Q: The target is the preprotein translocase subunit YajC from Pediococcus, and the binder is an 87-residue minibinder.

Target sequence: MRNAQEKLQRFYNSLSTGDTIVLSDGIKGQITGIDGEFYKVRIAENVEVELNKFGIVNKLGDSK

Starting design: MSESEEETLERVINYLARAFVRQAKERGVSIKVYEEFLREADKGPWVEIVLPDLGGPPEEGMYMIIRLPREVAKRALKKAIKEIKAS

In silico complex, binder last:
Amino acid sequence: MRNAQEKLQRFYNSLSTGDTIVLSDGIKGQITGIDGEFYKVRIAENVEVELNKFGIVNKLGDSK
Amino acid sequence: MSESEEETLERVINYLARAFVRQAKERGVSIKVYEEFLREADKGPWVEIVLPDLGGPPEEGMYMIIRLPREVAKRALKKAIKEIKAS
């Protein structure tokens, strides 16, 4: 494993619809769609936002 | 998950407002820019906002772009303008 850019690329490639992600400051959401460079993320039952990959800080793994 | 929709929205609104205030203070962005964003928010159901969270100018391509429902964006901008005026 070589550098931070390679790690970031693998992280972005791992994102898919249904994933629970962290946006910023502990704000969580679920990816509901991916369209080009923009991710549709549901942050509340009736609230969706769209952001580019730079707005996604982390992906939450297994809920166990 | 037990958190209400309003509580989640309030956290988002607070984060965005803090980011705008930091941008104004650290980058010297005029309060009139945020007032213009607020005026532009009434032109459609979505508001696109660019935040240089990665520290570079927009031409570097390393910045966050977020599209928000109009009312979310308006609440964050109003809060930021109020805090900028109070500082």
């Amino acid at each position: 494993m070589r550098n931070a850019q390679e790690k970031l690329q693998r992280f972005y490639n791992s994102l898919s619809t249904g994933d629970t992600i962290v946006l910023s400051d502990g704000i969580k959401g679920q990816i509901t769609g991916i369209d080009g460079e923009f991710y549709k993320v549901r942050i509340a039952e009736n609230v969706e936002v769209e952001l580019n990959k730079f707005g996604i800080v982390n992906k939450l793994g297994d809920s166990k | 998950m037990s958190e209400s929709e309003e509580e989640t929205l309030e956290r988002v609104i607070n984060y965005l407002a803090r980011a705008f205030v930091r941008q104004a203070k650290e980058r010297g962005v005029s309060i009139k820019v945020y007032e213009e964003f607020l005026r532009e928010a009434d032109k459609g159901p979505w508001v696109e906002i660019v935040l240089p969270d990665l520290g570079g100018p927009p031409e570097e391509g390393m910045y966050m772009i977020i599209r928000l429902p109009r009312e979310v964006a308006k609440r964050a901008l109003k809060k930021a303008i109020k805090e900028i005026k109070a500082s």

How does this design sit on the target?

A: Its second strand pairs with the target's backbone at Glu50 and Asn52, laying side chains against target Phe38, Val49 and Leu51. Its first helix covers target Ile27 and Ile43 and reaches the Ser24–Asp25 loop, while a binder loop meets target Phe54. All structures and binding changes here are computed, with no measurement to confirm them. Each variant makes one swap in the template, the best design so far.

Q: What does Tyr15→His do in the binder's first helix?

A: It is predicted to be tolerated, and the template stays as it is. Tyrosine rests against target Ser24, Asp25 and Ile27. The smaller histidine keeps the Ile27 contact and hydrogen-bonds to the backbone of Asp25, which may offset the lost packing.

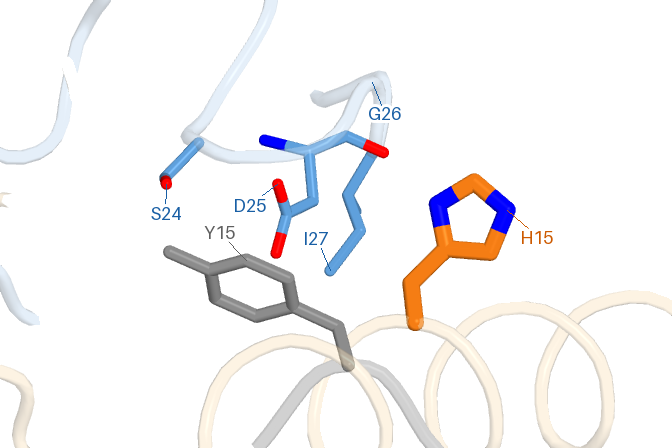
Binder Tyr15→His, with the old side chain in gray, the new one in orange, and target Ser24, Asp25, Gly26 and Ile27 in blue. These views use one predicted model apiece and draw its polar contacts as dashes; the description keeps to bonds found in a majority of the models.

Q: And Pro69→Thr, in the second strand?

A: The modelled interface deteriorates. Proline only grazes target Val47, Glu48 and Val49, yet with threonine the binder cannot be placed reliably. Proline's ring restricts the backbone, so its value may lie in shaping the strand.

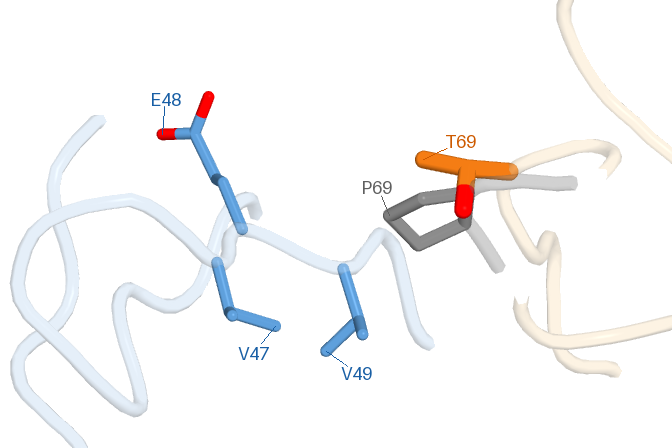
Binder Pro69→Thr beside target Val47, Glu48 and Val49.

Q: How does Gln23→Arg fare in the first helix?

A: It is expected to help, and this variant becomes the template. Glutamine has no lasting contact with the target, whereas the longer arginine hydrogen-bonds to target Ser24. Binder Ala19 also settles against target Asp25, though binder Leu9 and Tyr15 lose some packing. A long, positive hydrogen-bond donor plausibly suits this acidic loop.

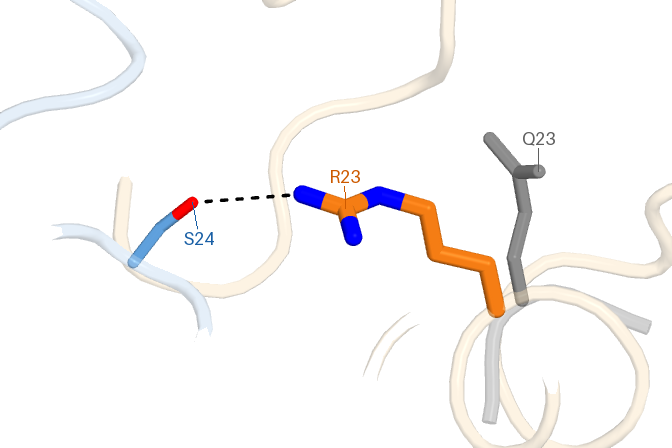
Binder Gln23→Arg near target Ser24, with the old binder laid onto the new pose.

Q: What about Arg23→Leu at the same position?

A: That is predicted to be severely damaging. Leucine cannot supply arginine's hydrogen bond to target Ser24, and no dependable binding arrangement emerges. A short, nonpolar side chain seems a poor match for this polar site.

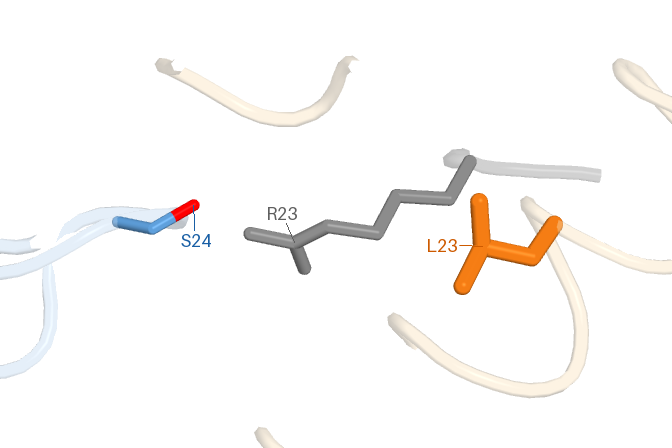
Binder Arg23→Leu near target Ser24.

Q: What happens with Ile84→Ala, in the third helix?

A: It is expected to hurt. Neither residue makes steady contact with the target, so the contacts offer no explanation. The larger side chain may support the binder's own fold.

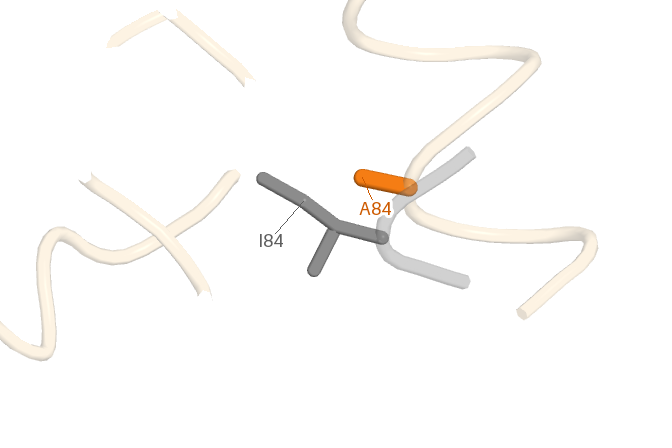
Binder Ile84→Ala, with no target residue close enough to be drawn.

Q: What does Ile66→Val do in the second strand?

A: The modelled interface deteriorates sharply. Isoleucine nestles against target Val49 and Leu51, and with valine the binder's placement becomes uncertain. Valine is just one carbon smaller, suggesting that this hydrophobic patch needs to be filled closely.

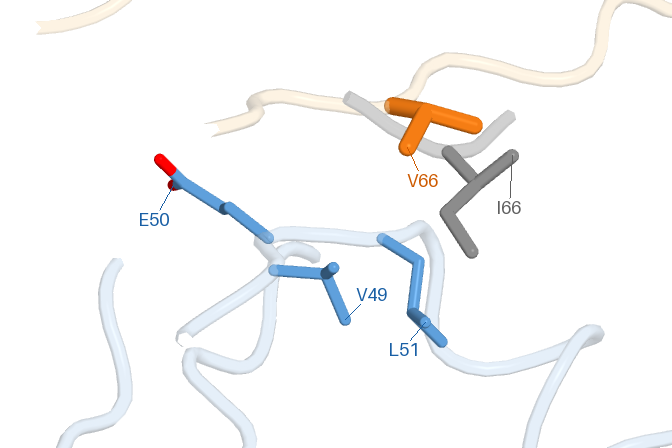
Binder Ile66→Val beside target Val49, Glu50 and Leu51.

Q: And Ile66→Leu?

A: It is predicted to be damaging, though less so than valine. Leucine keeps target Val49 but loses Leu51, and the binder shifts, with its Ile65 backbone pairing with target Glu50 in place of Asn52. Since leucine matches isoleucine in size, the branching pattern appears to matter too.

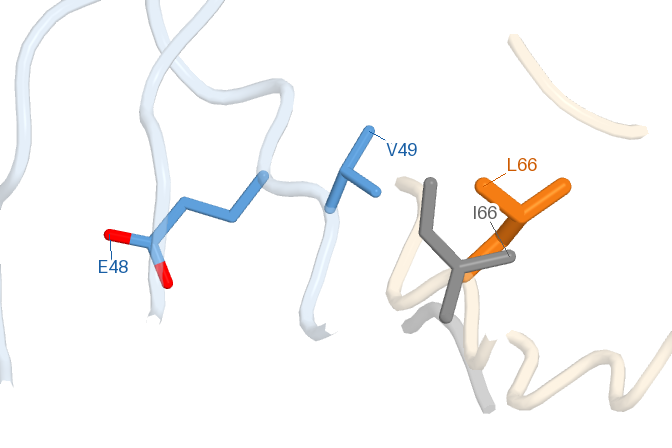
Binder Ile66→Leu near target Glu48 and Val49, with the old binder laid onto the new pose.

Q: What comes of Asp53→Leu, in a binder loop?

A: The modelled interface improves, and the swap joins Arg23 in the template. Aspartate only brushes target Ser24 and Phe54, while leucine lies against Phe54. An aromatic ring is probably better served by a hydrophobic neighbour than by a carboxylate, which prefers water.

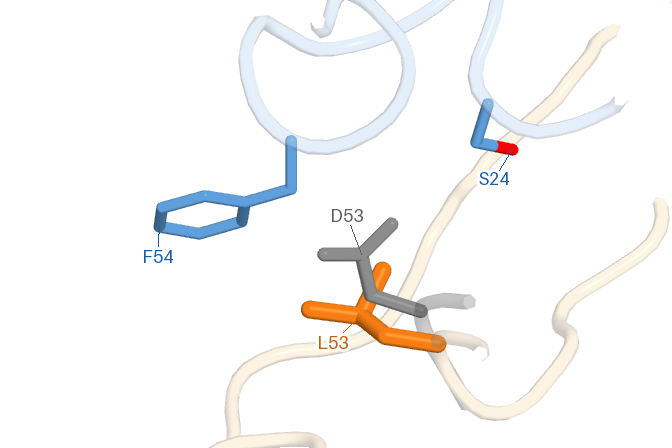
Binder Asp53→Leu with target Ser24 and Phe54.

Q: How about Ile65→Trp, in the second strand?

A: It is expected to hurt badly. Isoleucine fits against target Phe38 and Asn52 while its backbone hydrogen-bonds to Asn52. The tryptophan variant has no convincing docked position, perhaps because the bulky rings keep the strands from pairing.

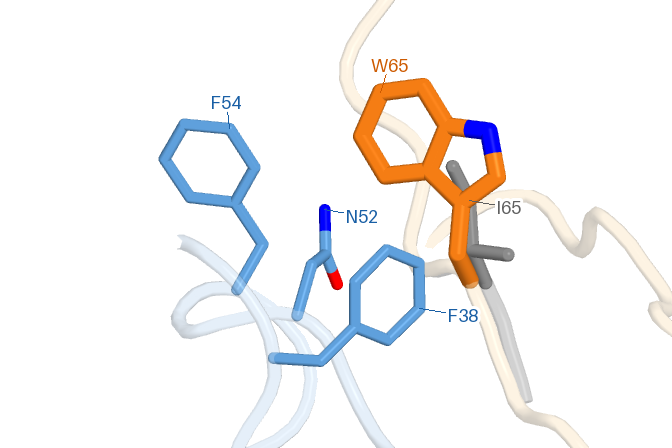
Binder Ile65→Trp among target Phe38, Asn52 and Phe54.

Q: What does Met1→Tyr do at the binder's N-terminus?

A: It is predicted to be neutral and is not carried forward. Methionine has no stable partner on the target, and tyrosine merely skims target Asn46. Contacts appear elsewhere, including a salt bridge from binder Arg22 to target Asp25, without a clear net benefit.

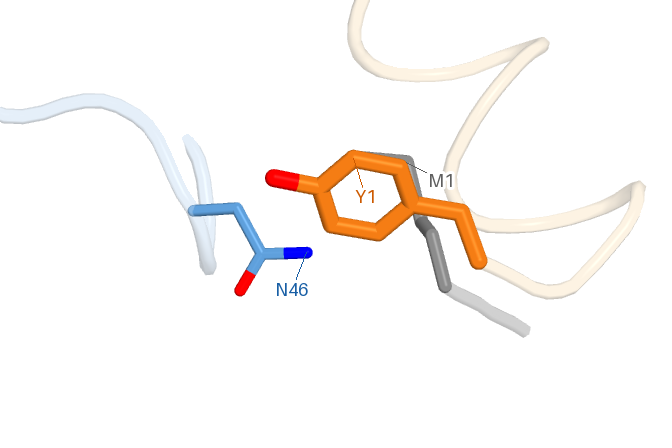
Binder Met1→Tyr near target Asn46.

Q: And Tyr15→Val, back in the first helix?

A: The modelled interface holds about level, so tyrosine stays. Valine still touches target Ile27 but gives up tyrosine's packing against Asp25 and its hydrogen bonds to the backbone of both residues. Binder Leu16 and Met64 now meet target Asp25, possibly compensating.

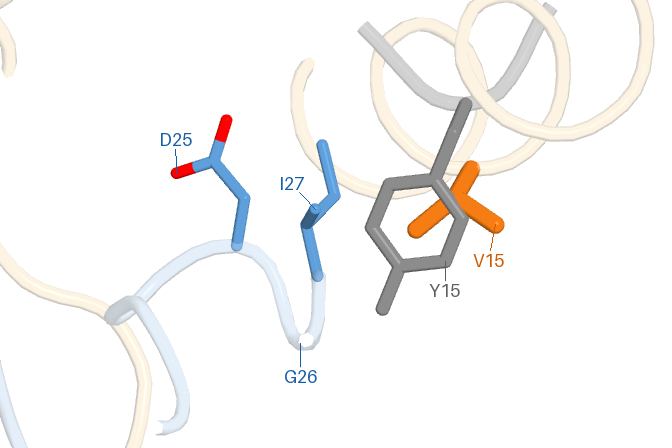
Binder Tyr15→Val beside target Asp25, Gly26 and Ile27.

Q: What about Thr8→Met, earlier in that helix?

A: This swap is predicted to be damaging. Threonine rests on target Ala44, and methionine extends that contact to Glu45. The extra contact may be a poor trade because it puts a greasy side chain beside a charged one.

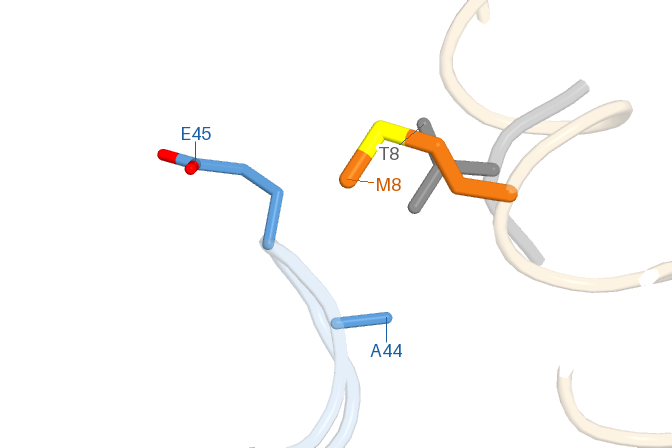
Binder Thr8→Met with target Ala44 and Glu45.

Q: How does Arg23→Tyr fare?

A: It is expected to hurt greatly. In the current template, arginine both hydrogen-bonds to target Ser24 and forms a salt bridge with Asp25. Tyrosine holds on to neither. Together with glutamine and leucine, it suggests that this site favors reach combined with positive charge.

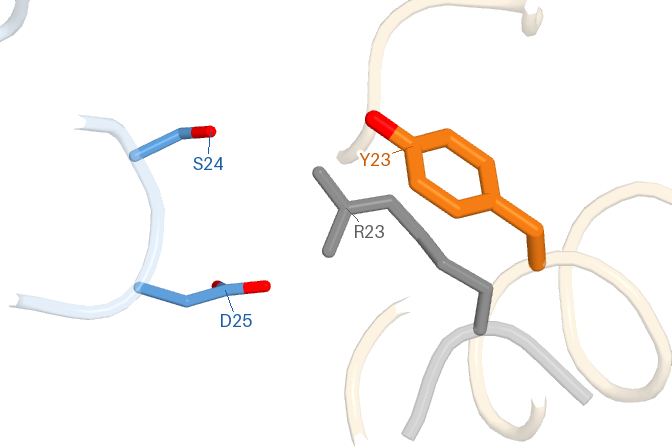
Binder Arg23→Tyr near target Ser24 and Asp25.

Q: And Ala19→Lys, one helical turn away?

A: The modelled interface deteriorates markedly. Alanine sits against target Asp25. Lysine keeps that contact and adds a hydrogen bond to the Asp25 backbone, but binder Arg23 loses its bond to target Ser24. Despite the complementary charge, a long side chain may crowd this spot.

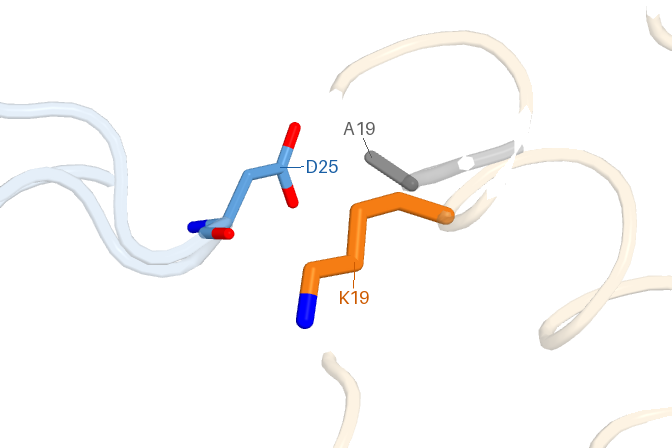
Binder Ala19→Lys beside target Asp25.

Q: What does Arg67→Trp do in the second strand?

A: It is predicted to be damaging. Tryptophan preserves the packing against target Phe38 and Glu50 and the backbone pairing, and also reaches Leu51. However, the salt bridge to Glu50 disappears, and binder Ile65 loses touch with target Phe38. Those losses seem to outweigh the added surface.

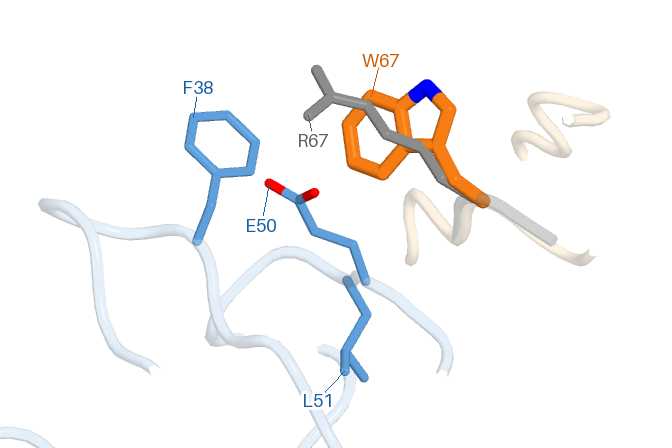
Binder Arg67→Trp with target Phe38, Glu50 and Leu51.

Q: What about Pro69→His?

A: It is expected to hurt severely. Proline makes only glancing contact with target Glu48 and Val49, and histidine leaves the complex without a trustworthy arrangement. As with threonine, such faint contacts explain little, and lost backbone rigidity is a possible cause.

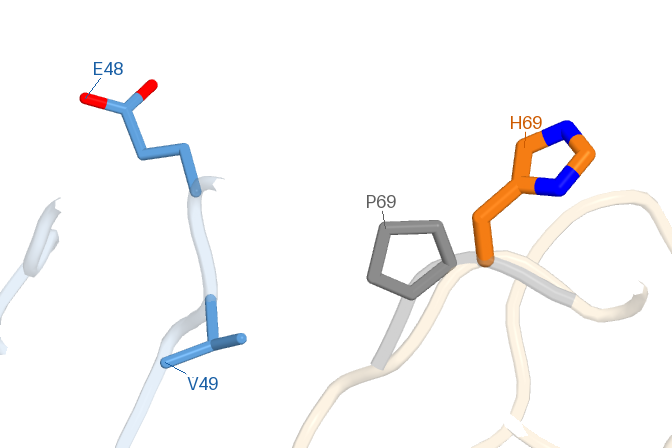
Binder Pro69→His near target Glu48 and Val49, with the variant laid onto the earlier design's pose.

Q: What happens with Thr8→Glu?

A: It is predicted to be advantageous and enters the template. In place of threonine's packing against target Ala44, glutamate hydrogen-bonds to the backbone of Glu45, despite that residue's like charge. Elsewhere, binder Arg22 gains a salt bridge to target Asp25, and binder Met64 meets target Ser24. The backbone bond, which neither threonine nor methionine makes, may outweigh the repulsion.

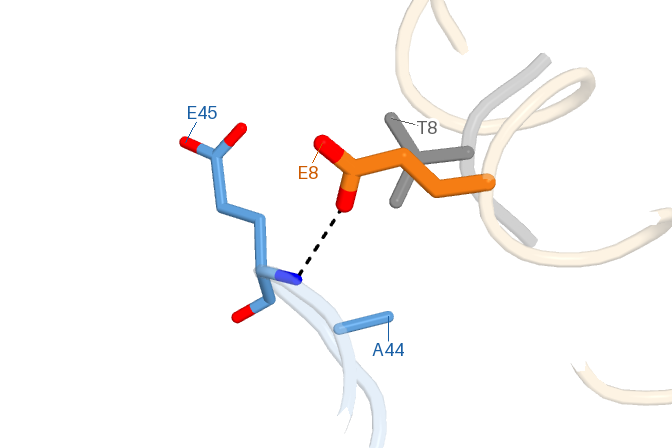
Binder Thr8→Glu with target Ala44 and Glu45.

Q: And Tyr15→Glu?

A: It is predicted to be tolerated, leaving the template unchanged. Glutamate retains contact with target Ile27 but loses tyrosine's packing against Asp25 and its bond to the Ser24 backbone. Binder Arg22 loses its salt bridge and Arg23 its hydrogen bond, while the backbone of binder Leu54 bonds to target Ser24 and the first helix gains packing. These changes appear to balance.

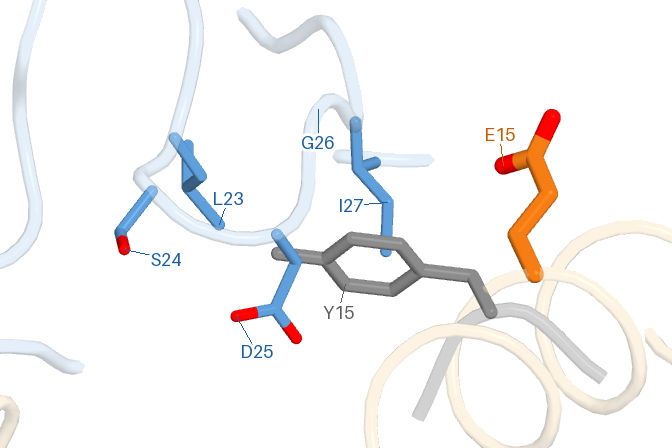
Binder Tyr15→Glu beside target Leu23 through Ile27.

Q: Which design comes out best overall?

A: The template carrying Thr8→Glu, Gln23→Arg and Asp53→Leu. Its interface is modelled with confidence and is predicted to be far better than that of the start.

Final design: MSESEEEELERVINYLARAFVRRAKERGVSIKVYEEFLREADKGPWVEIVLPLLGGPPEEGMYMIIRLPREVAKRALKKAIKEIKAS

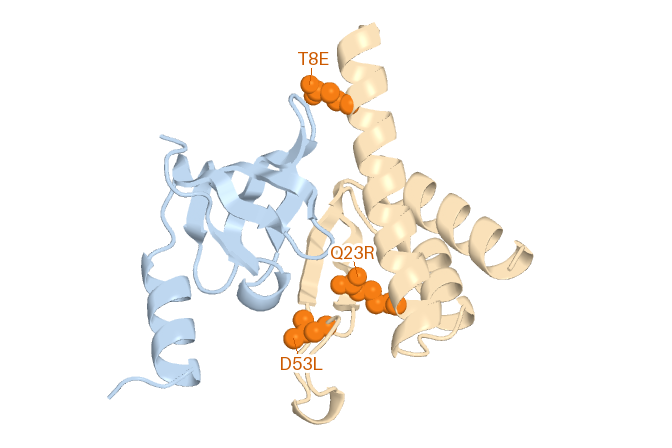
The whole final complex, with the target in pale blue, the binder in pale orange and the side chains that differ from the start as orange spheres.

Q: What does this target want from a binder?

A: The predictions favor a strand paired with target Glu50 and Asn52 and carrying closely fitted side chains. That means binder Ile65 against target Phe38, binder Ile66 against target Val49 and Leu51, and binder Arg67 in a salt bridge with target Glu50. Nearby, they favor a hydrophobic leucine at binder position 53 to meet target Phe54.

Along the binder's first helix, they favor a long, positive arginine at 23 for target Ser24 and Asp25, a small alanine at 19, and a glutamate at 8 to accept a hydrogen bond from the target's Glu45 backbone. Binder position 15 is permissive, with every residue tried still touching target Ile27.

The binder swaps they disfavor are tryptophan at 65 or 67, a smaller or differently branched side chain at 66, uncharged residues at 23, lysine at 19 and methionine at 8. They also favor keeping binder Pro69 and Ile84, even though these have little or no contact with the target.